# Design review: an antibody Fv against a Smr/MutS family protein

The starting design is an antibody Fv that sits on a mostly loop-built surface of a Smr/MutS family protein from Eubacteriales. All structures and binding effects here are computed estimates and would need confirming by experiment.

Target: MELDLHGKNLFQARTAVMSALARATAADYRLRIIHGHKQGSAIRDMVRSEFKNHPRVIRMESSPNPGQTIFVLREYA

Starting design: VH: EVQLLESGGGLVQPGGSLRLSCAASGLTISNYGMTWVRQAPGKGLEWVSGIAPGDDRTYYADSVKGRFTISRDNSKNTLYLQMNSLRAEDTAVYYCAKVPHPDDLRSYWGQGTLVTVSS VL: DIQMTQSPSSLSASVGDRVTITCRSSQGVNDALAWYQQKPEKAPQSLIYAADKLESGVPSRFSGSGSGTDFTLTISNLQPEDFATYYCQQDLKPPFTFGGGTKVEIK

Folding the sequences together gives this model.
Amino acid sequence: MELDLHGKNLFQARTAVMSALARATAADYRLRIIHGHKQGSAIRDMVRSEFKNHPRVIRMESSPNPGQTIFVLREYA
Amino acid sequence: EVQLLESGGGLVQPGGSLRLSCAASGLTISNYGMTWVRQAPGKGLEWVSGIAPGDDRTYYADSVKGRFTISRDNSKNTLYLQMNSLRAEDTAVYYCAKVPHPDDLRSYWGQGTLVTVSS
Amino acid sequence: DIQMTQSPSSLSASVGDRVTITCRSSQGVNDALAWYQQKPEKAPQSLIYAADKLESGVPSRFSGSGSGTDFTLTISNLQPEDFATYYCQQDLKPPFTFGGGTKVEIK
Repeated sequence: MELDLHGKNLFQARTAVMSALARATAADYRLRIIHGHKQGSAIRDMVRSEFKNHPRVIRMESSPNPGQTIFVLREYA
Repeated sequence: EVQLLESGGGLVQPGGSLRLSCAASGLTISNYGMTWVRQAPGKGLEWVSGIAPGDDRTYYADSVKGRFTISRDNSKNTLYLQMNSLRAEDTAVYYCAKVPHPDDLRSYWGQGTLVTVSS
Repeated sequence: DIQMTQSPSSLSASVGDRVTITCRSSQGVNDALAWYQQKPEKAPQSLIYAADKLESGVPSRFSGSGSGTDFTLTISNLQPEDFATYYCQQDLKPPFTFGGGTKVEIK
């Protein structure tokens, strides 16, 4: 599952992330959130701080792309 | 026709060691999460350990952490459980299983191998 | 760890009955919930995966429902071969814990 937050304000981005988490199914093991990194960090910081304890988010994985954050929704093992 | 076949069970004294094997056919174990599950006589199912595809990240139940090691040899398509410092409470039938994955949400189980830890 | 509470621990039923087994998780597991059937001295057999999806070859009298924390396995029109022990398991994250089991016995 992938979610692109480019062009959204904080409220729109938060709402989009909540909606994506609500729609996730048993086949959705990862949610890749594309938020950018070059024009400020407000969305990235909101994503990483406000959802780190969300019930559907087991943990966050590092991405080589600093414009992305990965939510682990289900473990492979 | 996925088949998982456990072996290596037997009688062992407390404090002893044993290595279980799970030979797989009909699936490539390196693509999937693999687990060991045990069942003590007359008791329910207990998840013991798992190994993830890709990075081979491992997980253990608190009851076995530090004593058991899960591993796999992808060239032999075989999963292992090294059991050290065995205790009477480790007596169980041990099953290997393939866990759900985005490509196949089903699980597959072996027939089990009995480990008895007794003086 | 996610604790799985299964009830009842046992039940007695007659052929043709409708039986319901419940499984409750201590945390939300979405639809990452499996049901297994185990007959004496046999390995567990998959019945239901992803909360409500029937495994290949499982009769349609078996059904699963629920999401989040509350799950139900229903067996309609109970048959002689259905007398077994049933387990739920969350497979969201390790440890992939099981319910305590429900033994279904002939009345």

Numbering is sequential along each chain. Binder residues are marked VH or VL, and unmarked residues belong to the target.

CDR-H3 lies against A26, A27, Y29 and Y76, with backbone hydrogen bonds from VH P100 and VH H101 to Y29. CDR-L3 follows the target's C-terminal tail, where VL D91 forms a salt bridge with R74 and VL L92 pairs backbone to backbone with E75. CDR-H2 meets the end of that tail at Y76 and A77, while VL N30 in CDR-L1 hydrogen-bonds to R56.

1. The mutant VH Y59->F/VH P102->R alters a tyrosine that touches A77 and a proline that rests against Y29 and Y76. It is expected to be a weaker binder than the starting design, which remains the baseline. The phenylalanine keeps A77, but the arginine loses Y76. A new salt bridge from VH R57 to E75 and a contact from VL D31 to T25 do not compensate. Losing the proline may be the main cost, though the two changes are not separated.

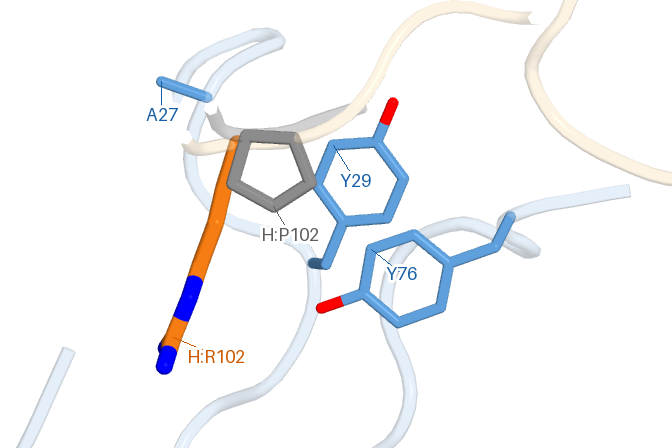
VH P102->R near target A27, Y29 and Y76, with the old side chain gray, the new one orange and target residues blue. The close-ups each come from a single predicted structure, whose polar contacts are dashed; only those that persist from model to model count as bonds in the text.

2. VH P102->L puts a larger hydrophobic side chain in place of the proline beside Y29 and Y76. Predicted binding is far worse, and the Fv has no dependable placement on the target. The proline ring probably both fits these tyrosines and restrains CDR-H3 in a way leucine cannot.

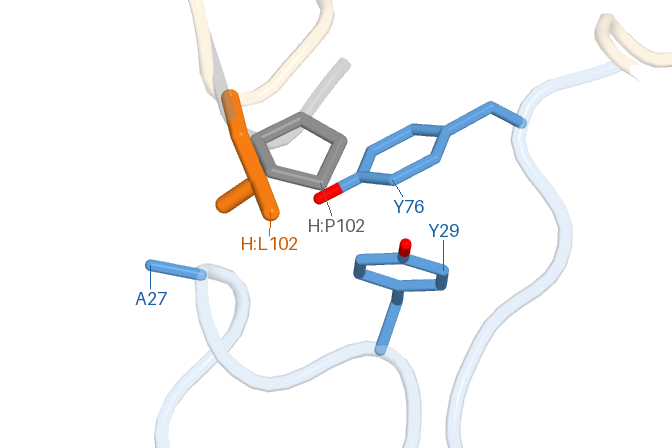
VH P102->L with target A27, Y29 and Y76.

3. VL D91->N neutralizes the CDR-L3 aspartate that holds R74 through a salt bridge and a backbone hydrogen bond. The change is predicted to be very harmful. No reliable bound arrangement emerges, but asparagine is so close to aspartate in size that the missing charge is the likely cause.

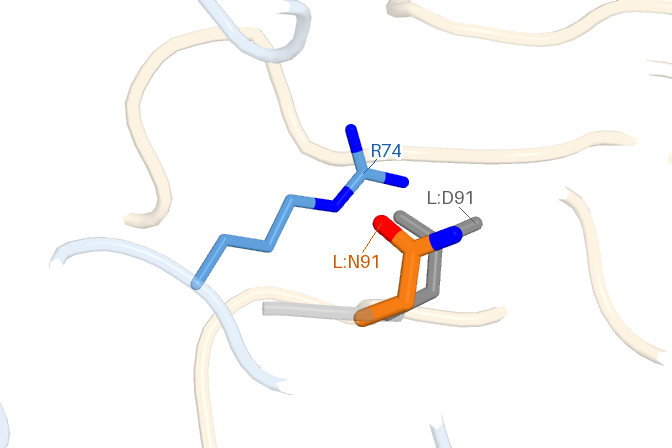
VL D91->N with target R74.

4. VH P102->I replaces the proline against Y29 and Y76 with a beta-branched residue. This mutant is expected to be a much weaker binder, and its position on the target is uncertain. As with leucine, hydrophobicity seems a poor substitute for proline's compact shape and constrained backbone.

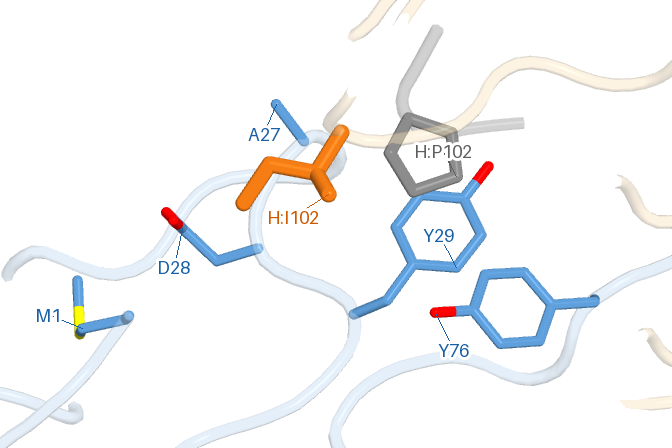
VH P102->I with target M1, A27, D28, Y29 and Y76.

5. VL D91->S exchanges the acidic partner of R74 for a short hydroxyl side chain. The mutant is predicted to bind far worse, with no trustworthy complex to inspect. Serine can form hydrogen bonds, but it presumably lacks the charge and reach that this arginine calls for.

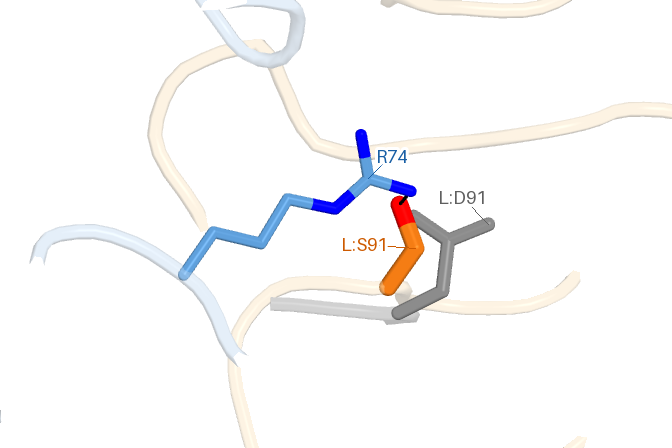
VL D91->S with target R74.

6. VH L105->K/VL E55->Q changes a CDR-H3 leucine lying on A26 and A27 and a CDR-L2 glutamate with no lasting target contact. Together they are predicted to be very harmful, leaving the binding mode unresolved. A charge against two alanines is a plausible cause, although this pair alone cannot establish that.

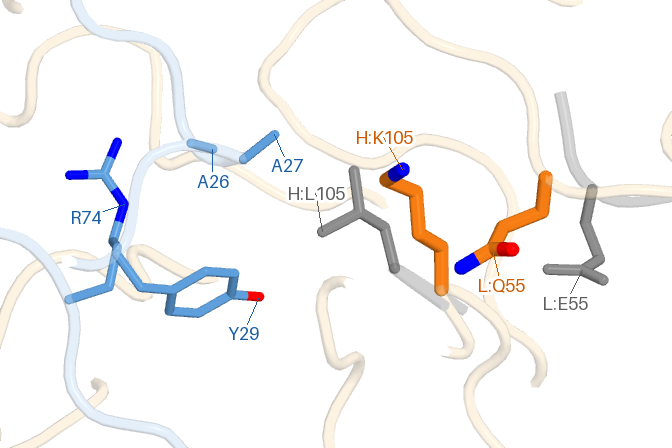
VH L105->K/VL E55->Q with target A26, A27, Y29 and R74.

7. VH L105->M/VL N30->Q lengthens both the side chain on A26 and A27 and the amide that touches and hydrogen-bonds to R56. The result is expected to be a much weaker binder, without a well-defined fit. Each change roughly preserves chemistry, which suggests that shape matters at one or both sites.

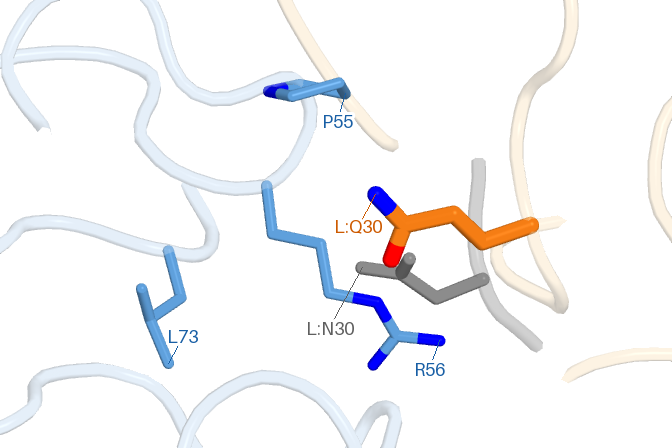
VL N30->Q with target P55, R56 and L73.

8. VL P94->T replaces a CDR-L3 proline that contacts E75 and A77. The change is predicted to be harmless but brings no gain, so it is not kept. Threonine retains A77, while contact with E75 passes from this position and VL K93 to VL F96. The loop appears able to redistribute its packing here.

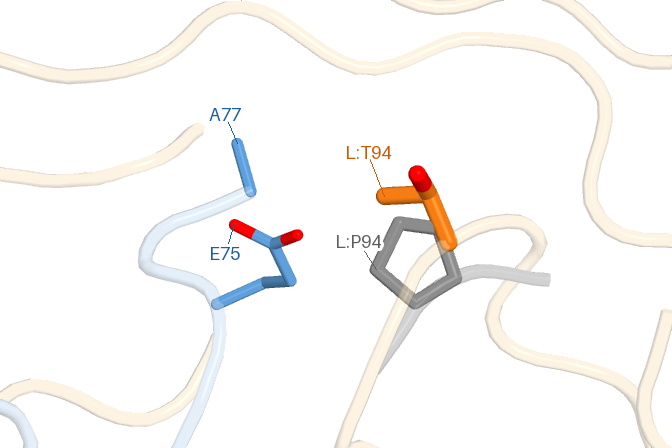
VL P94->T with target E75 and A77.

9. VH L105->K, now on its own, puts a charge where leucine covers A26 and A27. The mutant is predicted to bind far worse and cannot be placed reliably. This change is therefore enough to account for mutant 6, probably because the alanine side chains offer nothing to offset a partly buried charge.

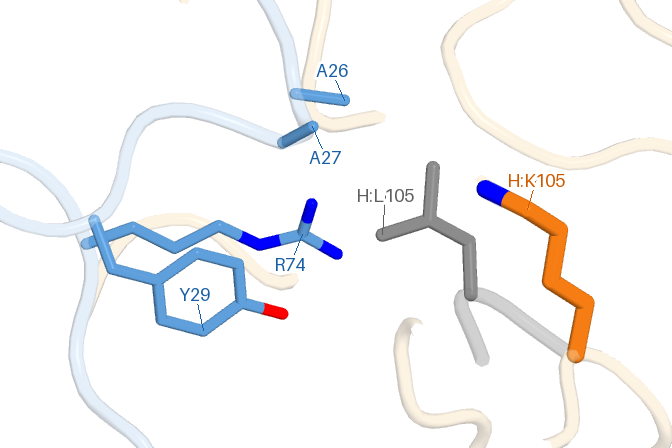
VH L105->K laid onto the earlier design's pose, with target A26, A27, Y29 and R74.

10. VH G33->S adds a side chain to a CDR-H1 glycine that only grazes Y76 and A77. A weaker binder is expected. Serine hydrogen-bonds to the backbone of both residues and presses against A77, while VL P94 loses A77 and VL F96 gains E75. The added bonds do not explain the loss, though the tail may be nudged out of a better fit.

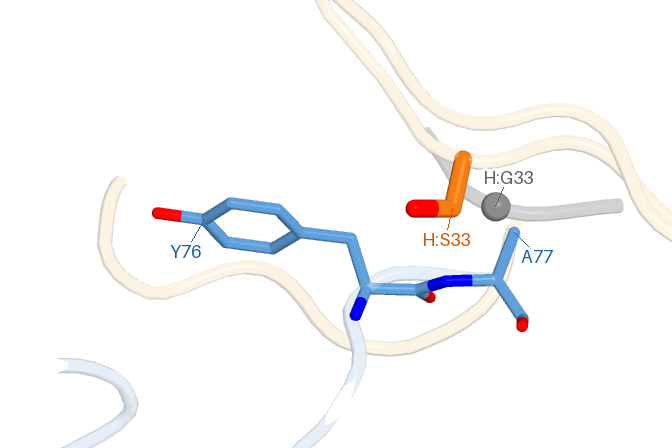
VH G33->S with target Y76 and A77.

11. VL A32->P introduces a ring at the CDR-L1 alanine beside R74. The predicted effect is neutral, and the baseline keeps alanine. Proline makes the same contact with R74, suggesting that either small nonpolar residue will serve.

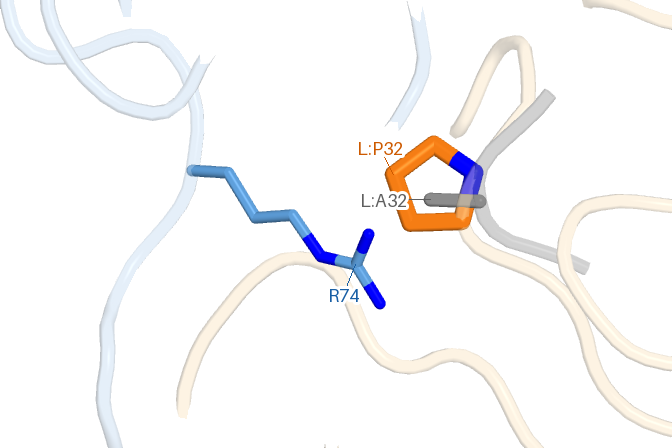
VL A32->P with target R74.

12. VL D91->E keeps the negative charge that pairs with R74 but extends it by one methylene. The mutant is predicted to bind worse, though the drop is smaller than with asparagine or serine. Its bound geometry is also uncertain. Taken together, these results suggest that both charge and aspartate's shorter length matter.

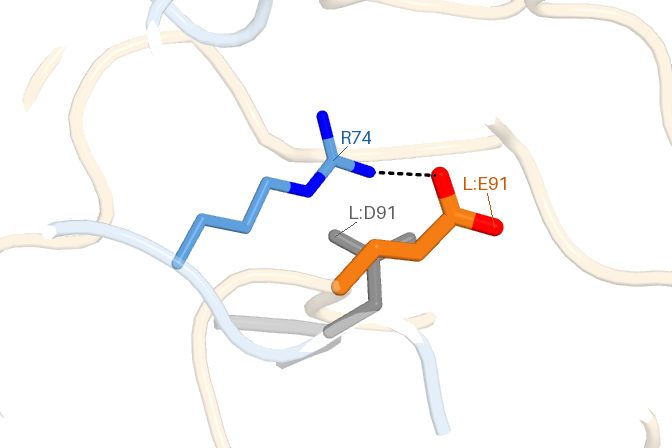
VL D91->E with target R74.

13. VH A52->Y/VL F96->L enlarges a CDR-H2 alanine that scarcely reaches A77 and trims a CDR-L3 phenylalanine resting on the same residue. This mutant is expected to be a stronger binder and becomes the baseline. The tyrosine hydrogen-bonds to R30 and E75 and lies along E75, Y76 and A77, while the leucine keeps A77. VH V99 also gains contact with A77, and VH L105 with Y29. The tyrosine's ring and hydroxyl plausibly suit this mix of tail surface and charged groups, but neither change is tested alone.

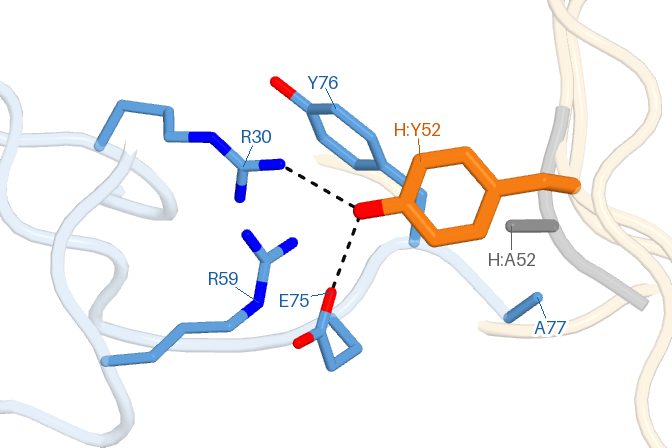
VH A52->Y with target R30, R59, E75, Y76 and A77.

14. VL D31->S shortens and neutralizes a CDR-L1 aspartate that, in the baseline, touches A26 and hydrogen-bonds to its backbone. The change is predicted to be helpful and is carried forward. Serine only brushes A26, so added contact is not the explanation. Removing water from the carboxylate may cost more than its hydrogen bond returns.

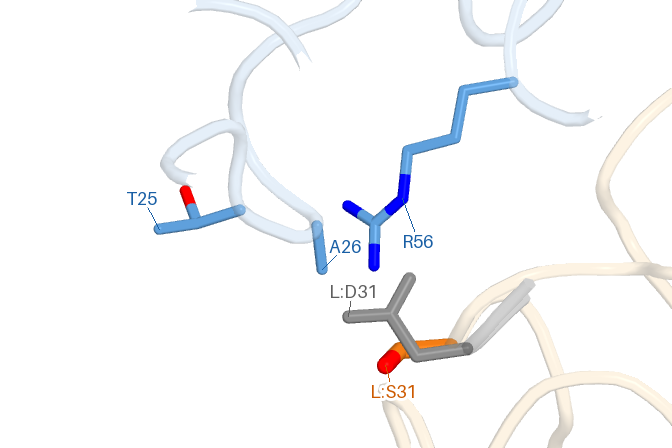
VL D31->S with target T25, A26 and R56.

15. VH I29->L swaps isomers at a CDR-H1 position that makes no consistent contact with the target. It is predicted to be harmless, with binding about the same, and is not retained. Leucine also stays out of the interface and probably supports the loop much as isoleucine does.

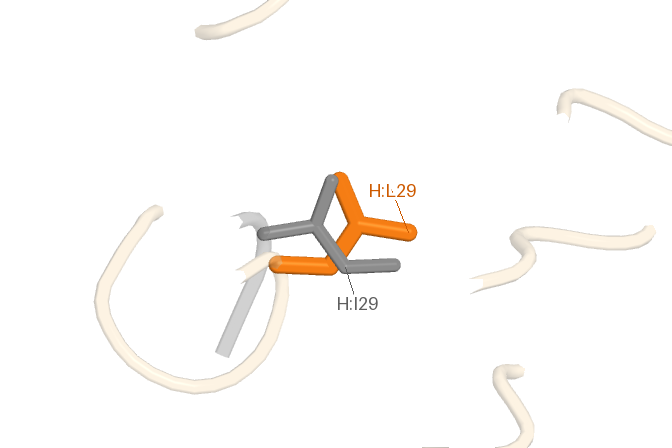
VH I29->L, with no target residue close enough to draw.

16. VH D55->G removes an acidic CDR-H2 side chain that has no regular partner on the target. The mutant is predicted to bind better and becomes the baseline. Glycine gains no partner either, and VH Y52 stops packing against E75 while keeping its hydrogen bond there. The contacts leave the gain unexplained, although glycine may ease the turn in this loop.

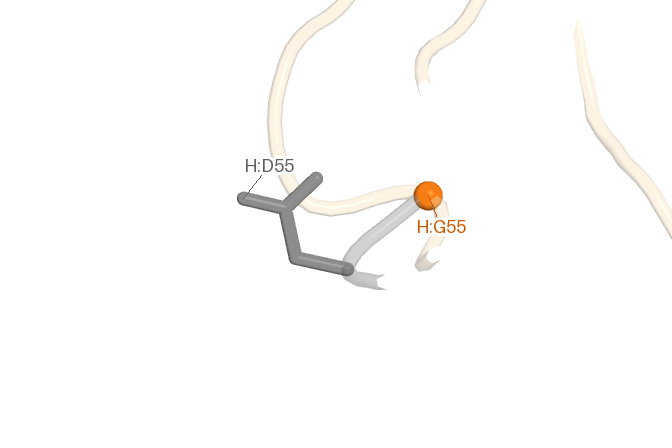
VH D55->G, with no target residue near enough to show.

17. VH V99->K places a long, charged side chain where a CDR-H3 valine meets A77. The change is predicted to be harmful, so valine stays. Lysine still touches A77, but VH L105 loses A26. The extra length or charge may disturb how CDR-H3 seats itself.

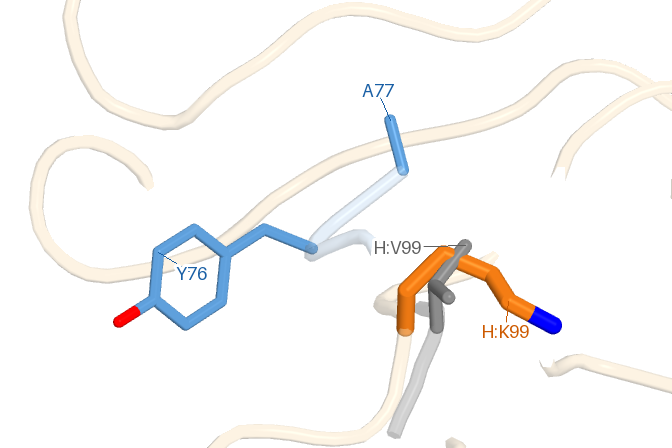
VH V99->K with target Y76 and A77.

18. VH I51->V/VH Y59->E shortens an isoleucine at the edge of contact with A77 and puts an acid in place of the tyrosine against it. The pair is expected to give a weaker binder and is dropped. Valine remains marginal, and glutamate makes no sustained contact. VH Y52 regains packing with E75 but loses its hydrogen bonds to R30 and R59, and VH H101 loses Y76. Trading a ring for a negative charge near the target's C-terminus is the likelier cause, though it is not isolated.

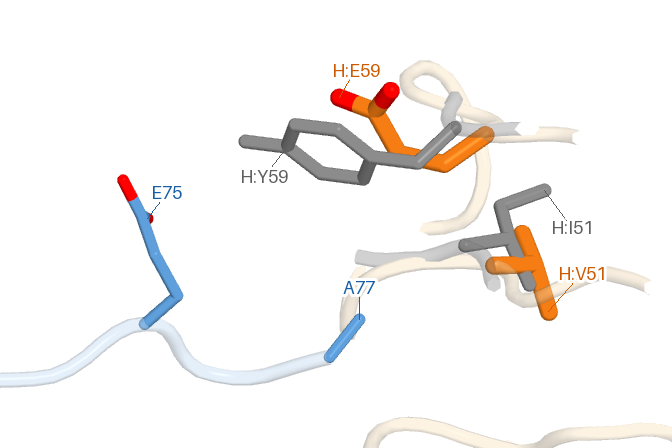
VH I51->V/VH Y59->E with target E75 and A77.

The best design overall is mutant 16, which carries VH A52->Y/VH D55->G/VL D31->S/VL F96->L. It is predicted to bind far better than the starting design, and its interface is modelled with confidence.

Final design: VH: EVQLLESGGGLVQPGGSLRLSCAASGLTISNYGMTWVRQAPGKGLEWVSGIYPGGDRTYYADSVKGRFTISRDNSKNTLYLQMNSLRAEDTAVYYCAKVPHPDDLRSYWGQGTLVTVSS VL: DIQMTQSPSSLSASVGDRVTITCRSSQGVNSALAWYQQKPEKAPQSLIYAADKLESGVPSRFSGSGSGTDFTLTISNLQPEDFATYYCQQDLKPPLTFGGGTKVEIK

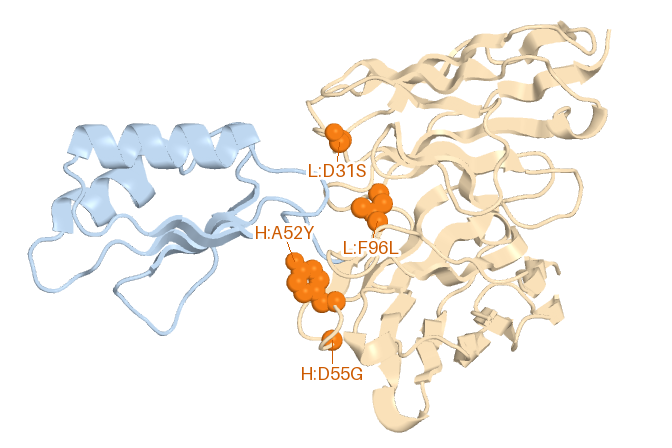
The whole final complex, with the target pale blue, the binder pale orange and side chains that differ from the start as orange spheres.

The predictions favor a binder that holds the target's tail from R74 to A77 while covering A26, A27 and Y29. The clearest preferences are a short acid at VL D91 for R74, proline at VH P102 against Y29 and Y76, and a nonpolar side chain at VH L105 over the alanines. The best design also keeps the amide of VL N30 on R56 and the backbone hydrogen bonds from VH P100 and VH H101 to Y29 and from VL L92 to E75.

Around the end of the tail, the predictions favor VH Y52, which hydrogen-bonds to R30, R59 and E75, together with VL L96. Uncharged packing from VH Y59 and VH V99 appears to suit A77. A small neutral residue is preferred at VL S31, as is glycine at VH G55, while VL A32 and VL P94 each tolerate the compact replacement tried.

The predictions argue against neutralizing or lengthening VL D91, replacing VH P102, or putting charged side chains against A26, A27 or A77. VH G33 does better as glycine than as serine. Extra hydrogen bonds alone are a poor guide on this surface, since predicted binding falls when VH S33 adds them and rises when VL S31 gives one up.